The target was heme oxygenase from Alphaproteobacteria, and the binder was a nanobody.

Target sequence: MRTATAAHHDRVDAVFSRADLANRDHYARFLQAQAGAYLPVEAALERAGAARLVPDWEARRRSHRLRADLAALGIAVPDDGADIAFDDDAAVLGGVYVLEGSRLGGAMLARGVPAAFPKSFLTPDQSASWRHLLDLLEHKVIGPAERSSAIESASRVFLLFESNGLRYLRAD

Starting design: QLQLVESGGGLVQAGGSLRLSCTASGSSYFMGWFRQGPGKEREFVAVINKNGGSTYYVDSVKGRFTISRDNAKNTLYLQMNSLKSEDTAVYYCAAISIFGQGEAYWGKGTRVTVSS

A model of the two together, with the target as the first chain:
Amino acid sequence: MRTATAAHHDRVDAVFSRADLANRDHYARFLQAQAGAYLPVEAALERAGAARLVPDWEARRRSHRLRADLAALGIAVPDDGADIAFDDDAAVLGGVYVLEGSRLGGAMLARGVPAAFPKSFLTPDQSASWRHLLDLLEHKVIGPAERSSAIESASRVFLLFESNGLRYLRAD
Amino acid sequence: QLQLVESGGGLVQAGGSLRLSCTASGSSYFMGWFRQGPGKEREFVAVINKNGGSTYYVDSVKGRFTISRDNAKNTLYLQMNSLKSEDTAVYYCAAISIFGQGEAYWGKGTRVTVSS
């Protein structure tokens, strides 16, 4: 998974790391970019059965935190989510892999966010284990077809993050 | 995979200084330092973005520690001044990405012991 998606993941990191999160306008745009991908992806994963496949799914959901932070900043989020769907269980797990893979990086960024800013989306919690998710992937994504489906799904999710990042985060 | 090798640890008196180095076999968007004190969980110390423009520190080291990187040499530094006994720990270099799939690449660590 990591090696197969490294080019996508590197591009997304470059785009999102442009934001100065100590600046309120930059922080707001950073959260808008996150919302443009995170919200529709999480919703689509739920529709495709994430709660069934991932035993601790409710503990892993962060959309409510992202919406709360945006509301506290006074920013409306468009409800015209991206047209993304997950066609099988391996595809769902590939999408979950991307959403959950940002927790450590988010925790690093949160250290640079002023205390006065609403930052529940980036604030680390102890409710979800990355190792447990990796173990799940290893046991459920075992054949070549399943691995290919998970990688393709993860790649589509990374592209959605990159697209939203380019939309909201200005290149120098 | 990405390999990280720390150096520069040792024994130092309280109030003293040390400079840690970490040589990486490649680059990452975030590089940082974590530490694990005796009987404690690993804790964040400092992180620096790829372009070097943004640095973040845990409050307990602000003003005393300075993180920097040399991208031409793929080397990360931690300048530690005004060391306290509370700074005694194994210091780990880490390479981290925003979308790095929940894992960091870790070095083996370098021990720092601050004596009174």
């Amino acid at each position: 998974m990591r090696t197969a998606t490294a080019a996508h993941h590197d591009r997304v990191d470059a785009v999102f790391s442009r934001a100065d999160l100590a600046n309120r306008d930059h922080y707001a745009r950073f959260l808008q970019a996150q919302a443009g991908a995170y919200l529709p992806v999480e919703a689509a994963l739920e529709r495709a059965g994430a709660a069934r496949l991932v035993p601790d799914w409710e503990a892993r959901r962060r959309s409510h935190r992202l919406r709360a932070d945006l509301a506290a900043l006074g920013i409306a989020v468009p409800d015209d989510g991206a047209d993304i769907a997950f066609d099988d269980d391996a595809a769902v797990l590939g999408g979950v892999y991307v959403l959950e893979g940002s927790r450590l990086g988010g925790a690093m960024l949160a250290r640079g966010v002023p205390a006065a800013f609403p930052k529940s989306f980036l604030t680390p919690d102890q409710s979800a284990s990355w190792r447990h998710l990796l173990d799940l992937l290893e046991h459920k994504v075992i054949g070549p077809a399943e691995r290919s489906s998970a990688i393709e799904s993860a790649s589509r999710v990374f592209l959605l993050f990159e697209s939203n990042g380019l939309r909201y985060l200005r290149a120098d | 995979q990405l390999q990280l090798v720390e150096s520069g640890g040792g024994l130092v008196q309280a109030g003293g200084s040390l400079r840690l180095s970490c040589t990486a076999s490649g680059s990452s968007y975030f590089m940082g330092w974590f530490r694990q004190g005796p009987g404690k969980e690993r804790e964040f110390v400092a992180v620096i973005n790829k372009n070097g423009g943004s640095t973040y520190y845990v409050d307990s080291v602000k003003g005393r520690f300075t993180i920097s990187r040399d991208n031409a040499k793929n080397t990360l530094y931690l300048q530690m001044n005004s060391l306290k006994s509370e700074d005694t720990a194994v210091y780990y270099c880490a390479a981290i990405s925003i979308f790095g799939q929940g894992e960091a690449y870790w070095g083996k660590g370098t021990r720092v012991t601050v004596s009174s």

All structures and outcomes were computed from predicted interfaces, not measured. Residues are numbered sequentially along each chain, not by an antibody scheme.

In the starting model, binder F99 lay against target V12, F16, S102, F158 and F161, while binder S97 and the backbones of I98 and F99 hydrogen-bonded to target D13. Binder Q101 met target Y97, G101 and W130, and binder E103 formed a salt bridge with target R2. Binder F30, F34, F44, V47, Y56 and I96 covered the target's helical stretch from L104 to G112.

## Variant 1: S97V, F99H

With S97V and F99H, the design was predicted to come out behind the running best. Valine removed the hydroxyl available to target D13, and histidine put a more polar ring where phenylalanine had met a largely hydrophobic patch. The variant could not be placed reliably, so its new contacts were unknown.

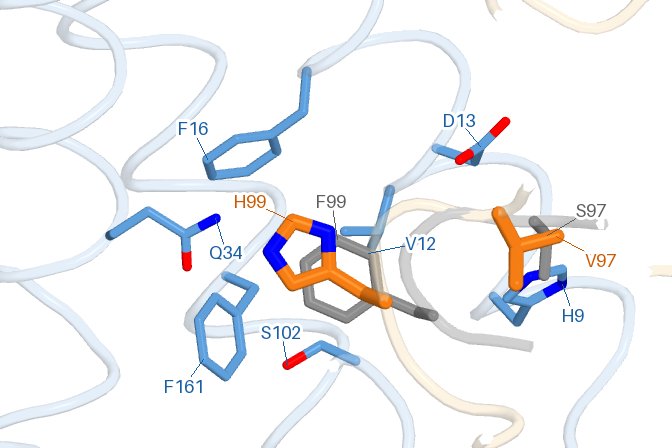
F99H and S97V near target V12, D13 and F16, with old side chains gray, new ones orange and target residues blue. The close-ups each come from a single predicted structure, whose polar contacts are dashed; a bond that most other predictions lack is treated as absent in the text.

## Variant 2: F30Y, F99N

The predicted consequence of F30Y and F99N was weakened binding. Binder F30 had rested on target L109, and F99 on the target's aromatic patch. Small, polar asparagine probably suited that patch poorly, though no dependable pose emerged to show it.

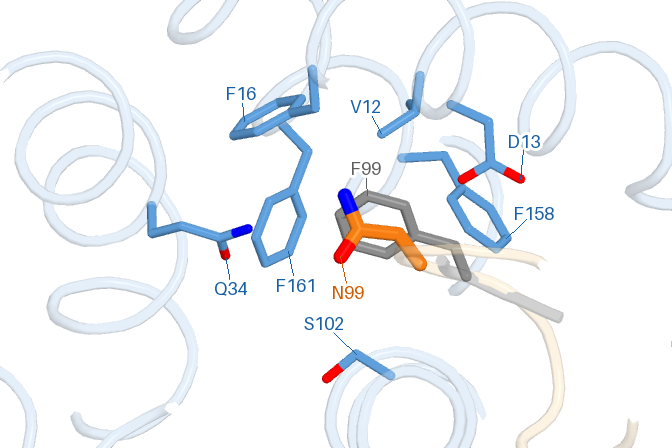
F99N beside target V12, F16, F158 and F161.

## Variant 3: Y29S, I98N

For the binder carrying Y29S and I98N, modelled association was disfavored relative to the running best. Binder Y29 had only grazed the target, whereas I98 had leaned on target D13, F16, S17 and L109. Losing that nonpolar bulk was a plausible cost, but the new pose was uncertain.

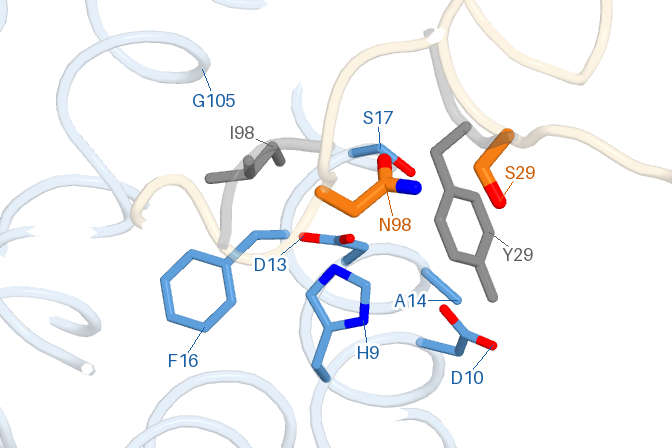
I98N and Y29S, laid onto the earlier pose, near target D13, F16 and S17.

## Variant 4: F99K, G102Q

F99K and G102Q were evaluated together, and the computed call was unfavorable. Lysine brought charge to a position facing hydrophobic residues, and glutamine added bulk where the binder's backbone had bonded to target G101. Without a trustworthy pose, either could have been responsible.

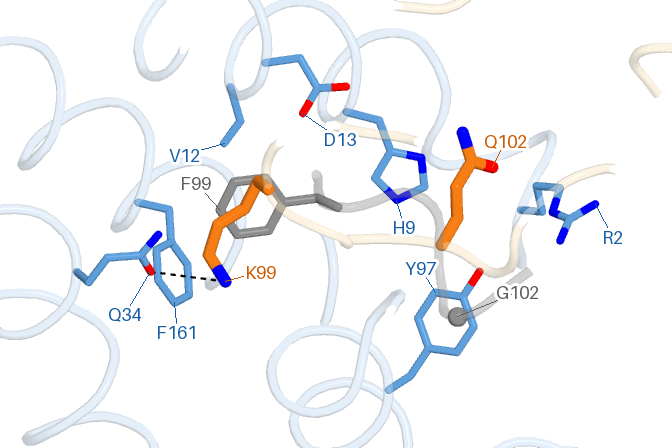
F99K and G102Q near target V12, D13, Y97 and F161.

## Variant 5: I98Q, F99K

In the presence of I98Q and F99K, predicted binding appeared greatly diminished. Both original side chains had touched target F16, and making both polar may have removed the loop's hydrophobic anchor. The model settled on no reliable placement.

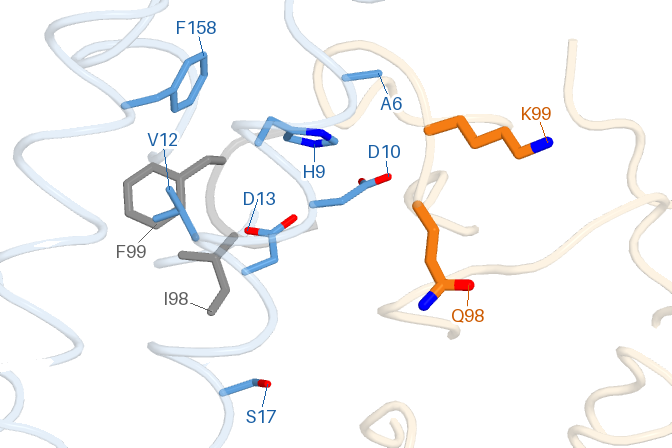
F99K and I98Q, overlaid on the earlier pose, near target V12, D13, S17 and F158.

## Variant 6: G52N, Q101P

With G52N and Q101P, the design was expected to come out ahead, and it became the running best. Binder position 52 made no consistent contact before or after. Proline touched target R2 but gave up glutamine's contacts with target Y97, G101 and W130, and binder I98 lost target F16. These contacts did not explain the gain.

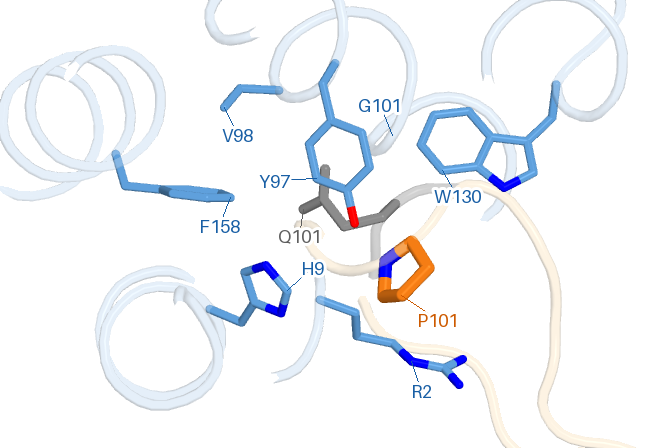
Q101P among target R2, Y97, G101 and W130.

## Variant 7: Y29N, N51E

The modelled consequence of Y29N and N51E was preserved binding, and neither was kept. Binder Y29 now lay on target D13, A14 and S17, whereas asparagine only brushed D13 and S17. Binder E51 touched target S17 without asparagine's hydrogen bond. These interactions seemed dispensable in this background.

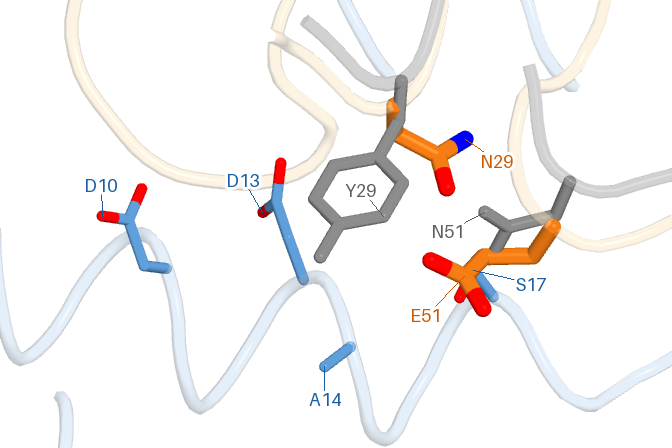
Y29N and N51E beside target D13, A14 and S17.

## Variant 8: F30Y, S97Y

For the binder carrying F30Y and S97Y, predicted association was favored, making it the running best. Binder Y30 kept target L109 and traded M108 for S17, while binder Y97 pressed against target D13, which serine by then scarcely reached. Binder N49 and N51 gained hydrogen bonds to the target backbone at S17 and A14, although some packing elsewhere was lost. Tyrosine's ring and hydroxyl may have suited this partly polar surface, but neither mutation was isolated.

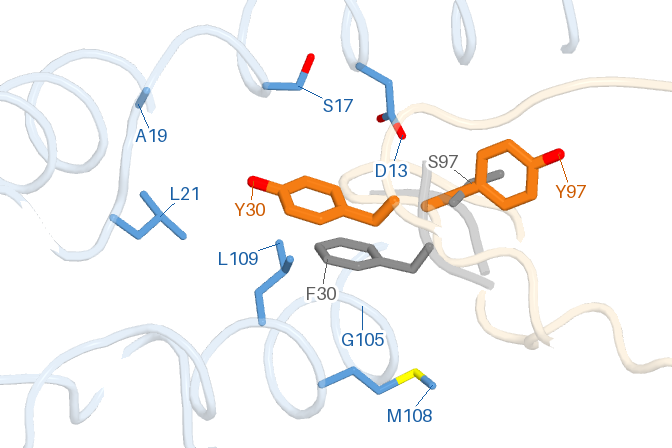
F30Y and S97Y near target D13, S17, M108 and L109.

## Variant 9: N51Y, G102N

N51Y and G102N drew an unfavorable prediction. Binder Y51 lay against target S17 and R18 but lost the hydrogen bonds to A14 and S17. Binder N102 contacted target G101, L104 and W130, which glycine had only skimmed, and bonded to the L104 backbone. The added contacts apparently did not offset the lost bonds or glycine's flexibility.

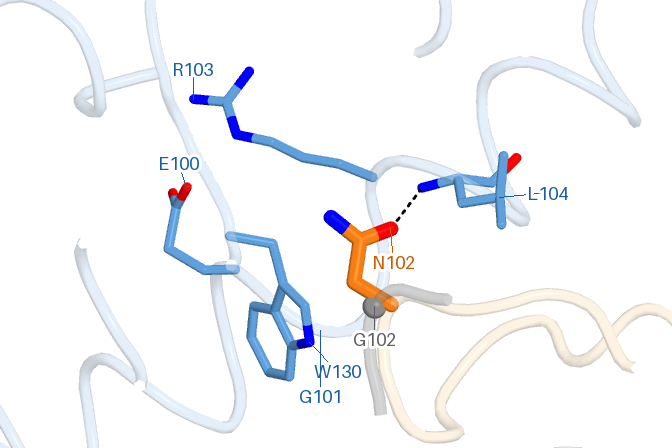
G102N beside target G101, L104 and W130.

## Variant 10: I96F, P101L

In the presence of I96F and P101L, computed binding appeared essentially unaffected, and the running best stood. Binder F96 kept target M108 but lost G105. Binder L101 exchanged contact with target R2 for a backbone hydrogen bond with target G101; leucine has the amide hydrogen that proline lacks. Gains and losses may have cancelled.

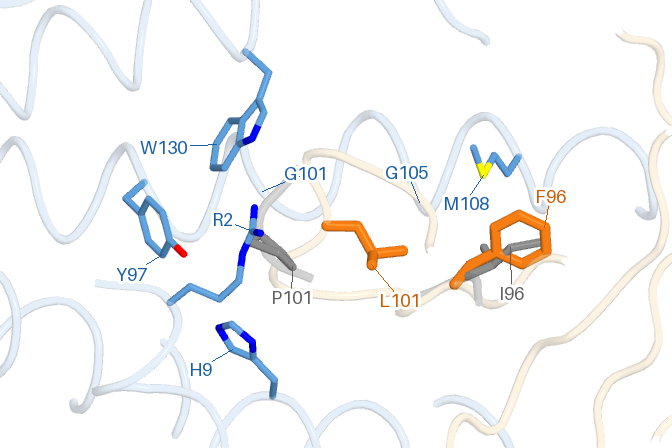
P101L and I96F near target R2, G101, G105 and M108.

## Variant 11: Y56K, G102P

With Y56K and G102P, the design was predicted to fall behind the running best. Lysine touched target G112 as tyrosine had, and proline packed against target L104 and W130. The contacts showed no clear cause, though proline may have constrained the loop and lysine brought positive charge near target R111.

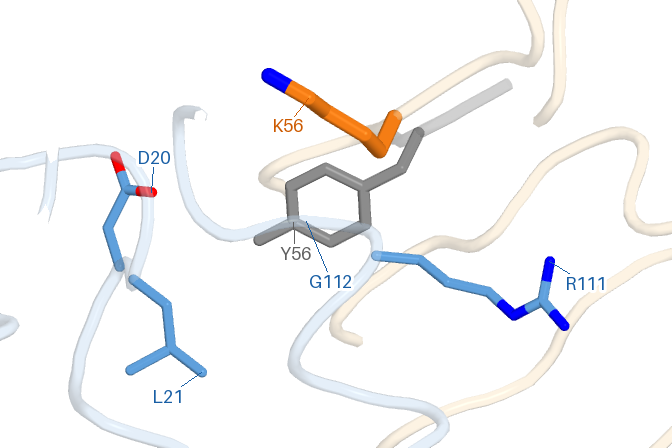
Y56K near target D20, L21, R111 and G112.

## Variant 12: N52F, A104W

The expected consequence of N52F and A104W was weaker binding. Both turned glancing contacts into packing, binder F52 on target R18, A19 and D20, and binder W104 on target L104 and M108. However, binder Y29 lost target D13 and A14, and binder F34 lost target M108, suggesting that the large rings displaced existing contacts.

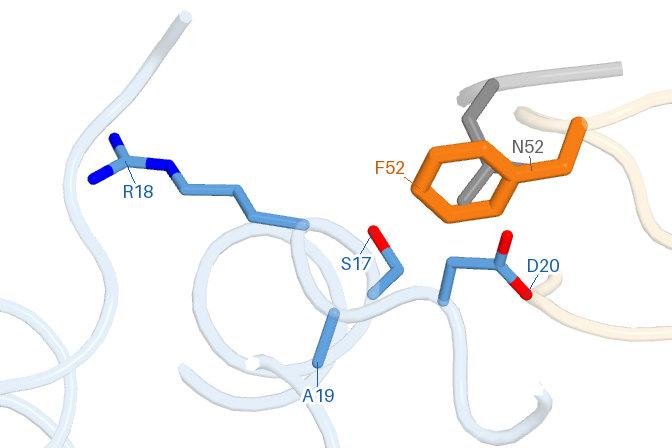
N52F beside target S17, R18, A19 and D20.

## Variant 13: Y97N, A104D

For the binder carrying Y97N and A104D, modelled association was strongly disfavored. Binder N97 touched target H9 instead of D13, and binder D104 made no steady contact where alanine had grazed target L104. Losing the ring, placing a charge near a nonpolar surface, or both could have contributed.

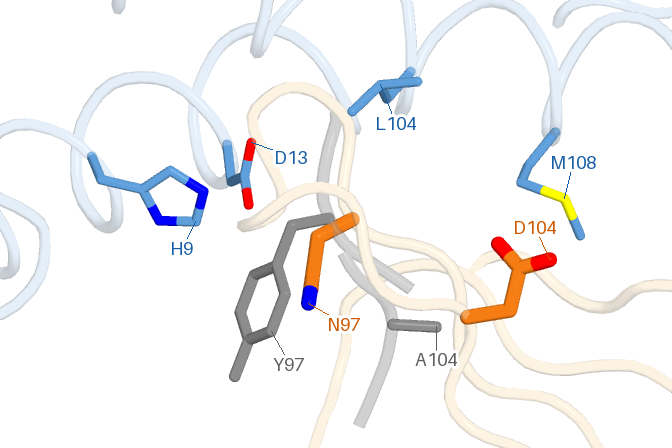
Y97N and A104D near target H9, D13, L104 and M108.

## Variant 14: Y29F, F99M

Y29F and F99M were evaluated, and the computed verdict was unfavorable. Binder F29 retained target D13 and A14 but lost S17. Methionine kept target V12, F161 and the backbone bond to D13, and reached S102, but lost F16. A flexible chain may have replaced the ring imperfectly, although the missing hydroxyl could also have mattered.

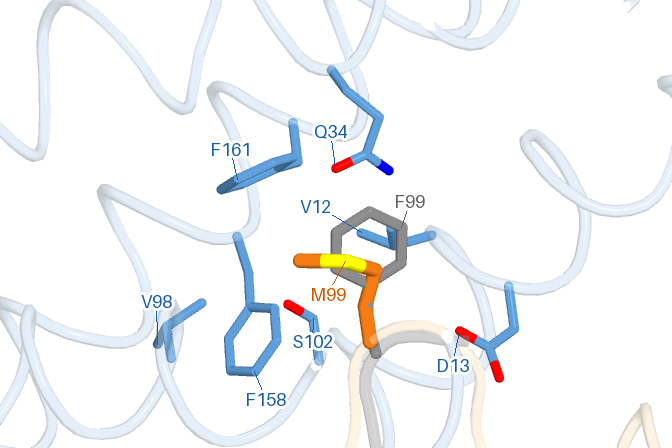
F99M among target V12, D13, S102 and F161.

## Variant 15: Y56L, P101Q

In the presence of Y56L and P101Q, predicted binding appeared greatly enhanced, and both entered the running best. Leucine kept target G112 and added nonpolar L21 and A22. The restored glutamine contacted target H9, Y97, G101, W130 and F158, bonding to the Y97 backbone through its side chain and to G101 and W130 through its own backbone. Since variant 6 had improved while losing this glutamine, the gain may have depended on leucine or the intervening mutations.

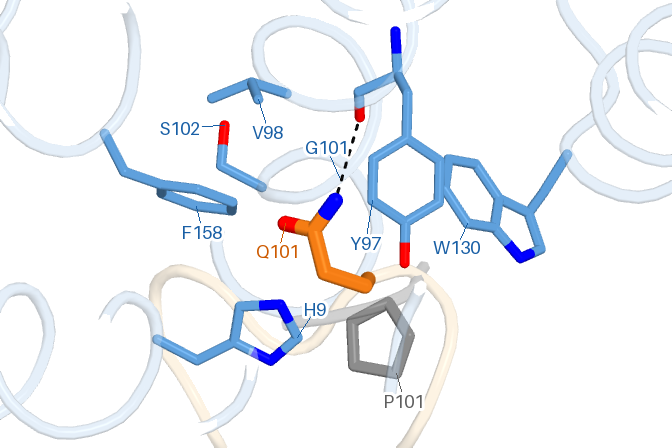
P101Q among target H9, Y97, G101, W130 and F158.

## Variant 16: N51I, F99I

With N51I and F99I, the design was predicted to land far behind the running best. Binder I51 touched target S17 but lacked the amide that had bonded to A14 and S17. Binder I99 kept the hydrophobic contacts yet lost target S102 and the backbone bond to D13. Binder Y30 and N52 also lost hydrogen bonds, suggesting a wider disturbance of the polar network.

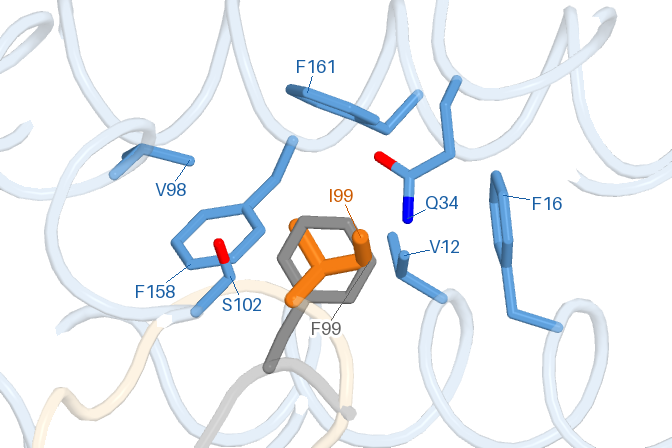
F99I beside target V12, F16, F158 and F161.

## Variant 17: N51R, F99E

The computed consequence of N51R and F99E was weakened binding. Arginine preserved the bonds to target A14 and S17 but sat close to the like charge of target R18. Glutamate made backbone bonds to target H9 and D13 and touched V12, but lost F16, S102, F158 and F161. Both charges seemed poorly matched to their surroundings.

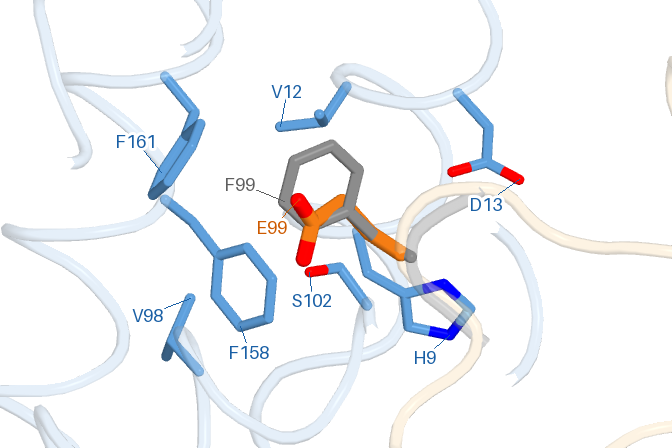
F99E near target H9, V12, D13 and F161.

## The final design and what the target favors

Variant 15 was the overall best, predicted to bind far better than the start. It carried F30Y, G52N, Y56L and S97Y, with binder position 101 back at glutamine, and its interface was modelled with confidence.

Final design: QLQLVESGGGLVQAGGSLRLSCTASGSSYYMGWFRQGPGKEREFVAVINKNNGSTLYVDSVKGRFTISRDNAKNTLYLQMNSLKSEDTAVYYCAAIYIFGQGEAYWGKGTRVTVSS

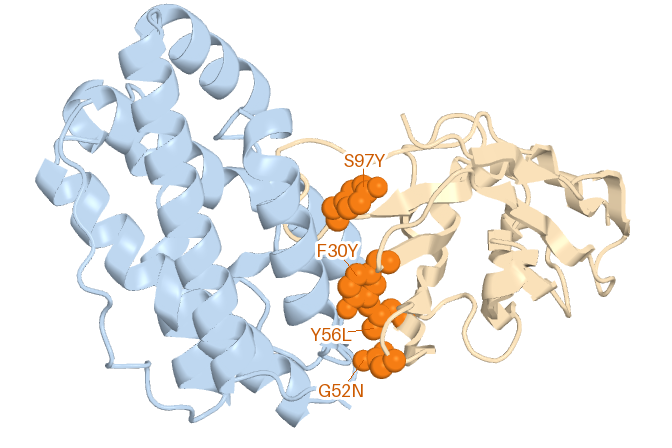
The final complex, with the target pale blue, the binder pale orange and side chains that differ from the start as orange spheres.

Because mutations came in pairs, preferences at single positions are inferences. The predictions favor a hydrophobic center, with binder I98 on target F16 and F30, binder F99 on target V12, F16, F158 and F161, and both backbones bonded to target D13. Around it, they favor tyrosines at binder positions 30 and 97, leucine at 56 facing target L21 and A22, and glutamine at 101 beside target Y97 and W130. Neutral amides at binder positions 49, 51 and 52 supply hydrogen bonds to the target backbone between A14 and A19, while binder F34, I96 and W106 cover target M108.

The predictions disfavor replacing binder F99: every variant that did so ranked lower, whether the substitute was charged, polar or aliphatic. They also argue against polar residues at binder position 98, replacing glycine at 102, and bulk or negative charge at 104, even where the substitute adds contacts.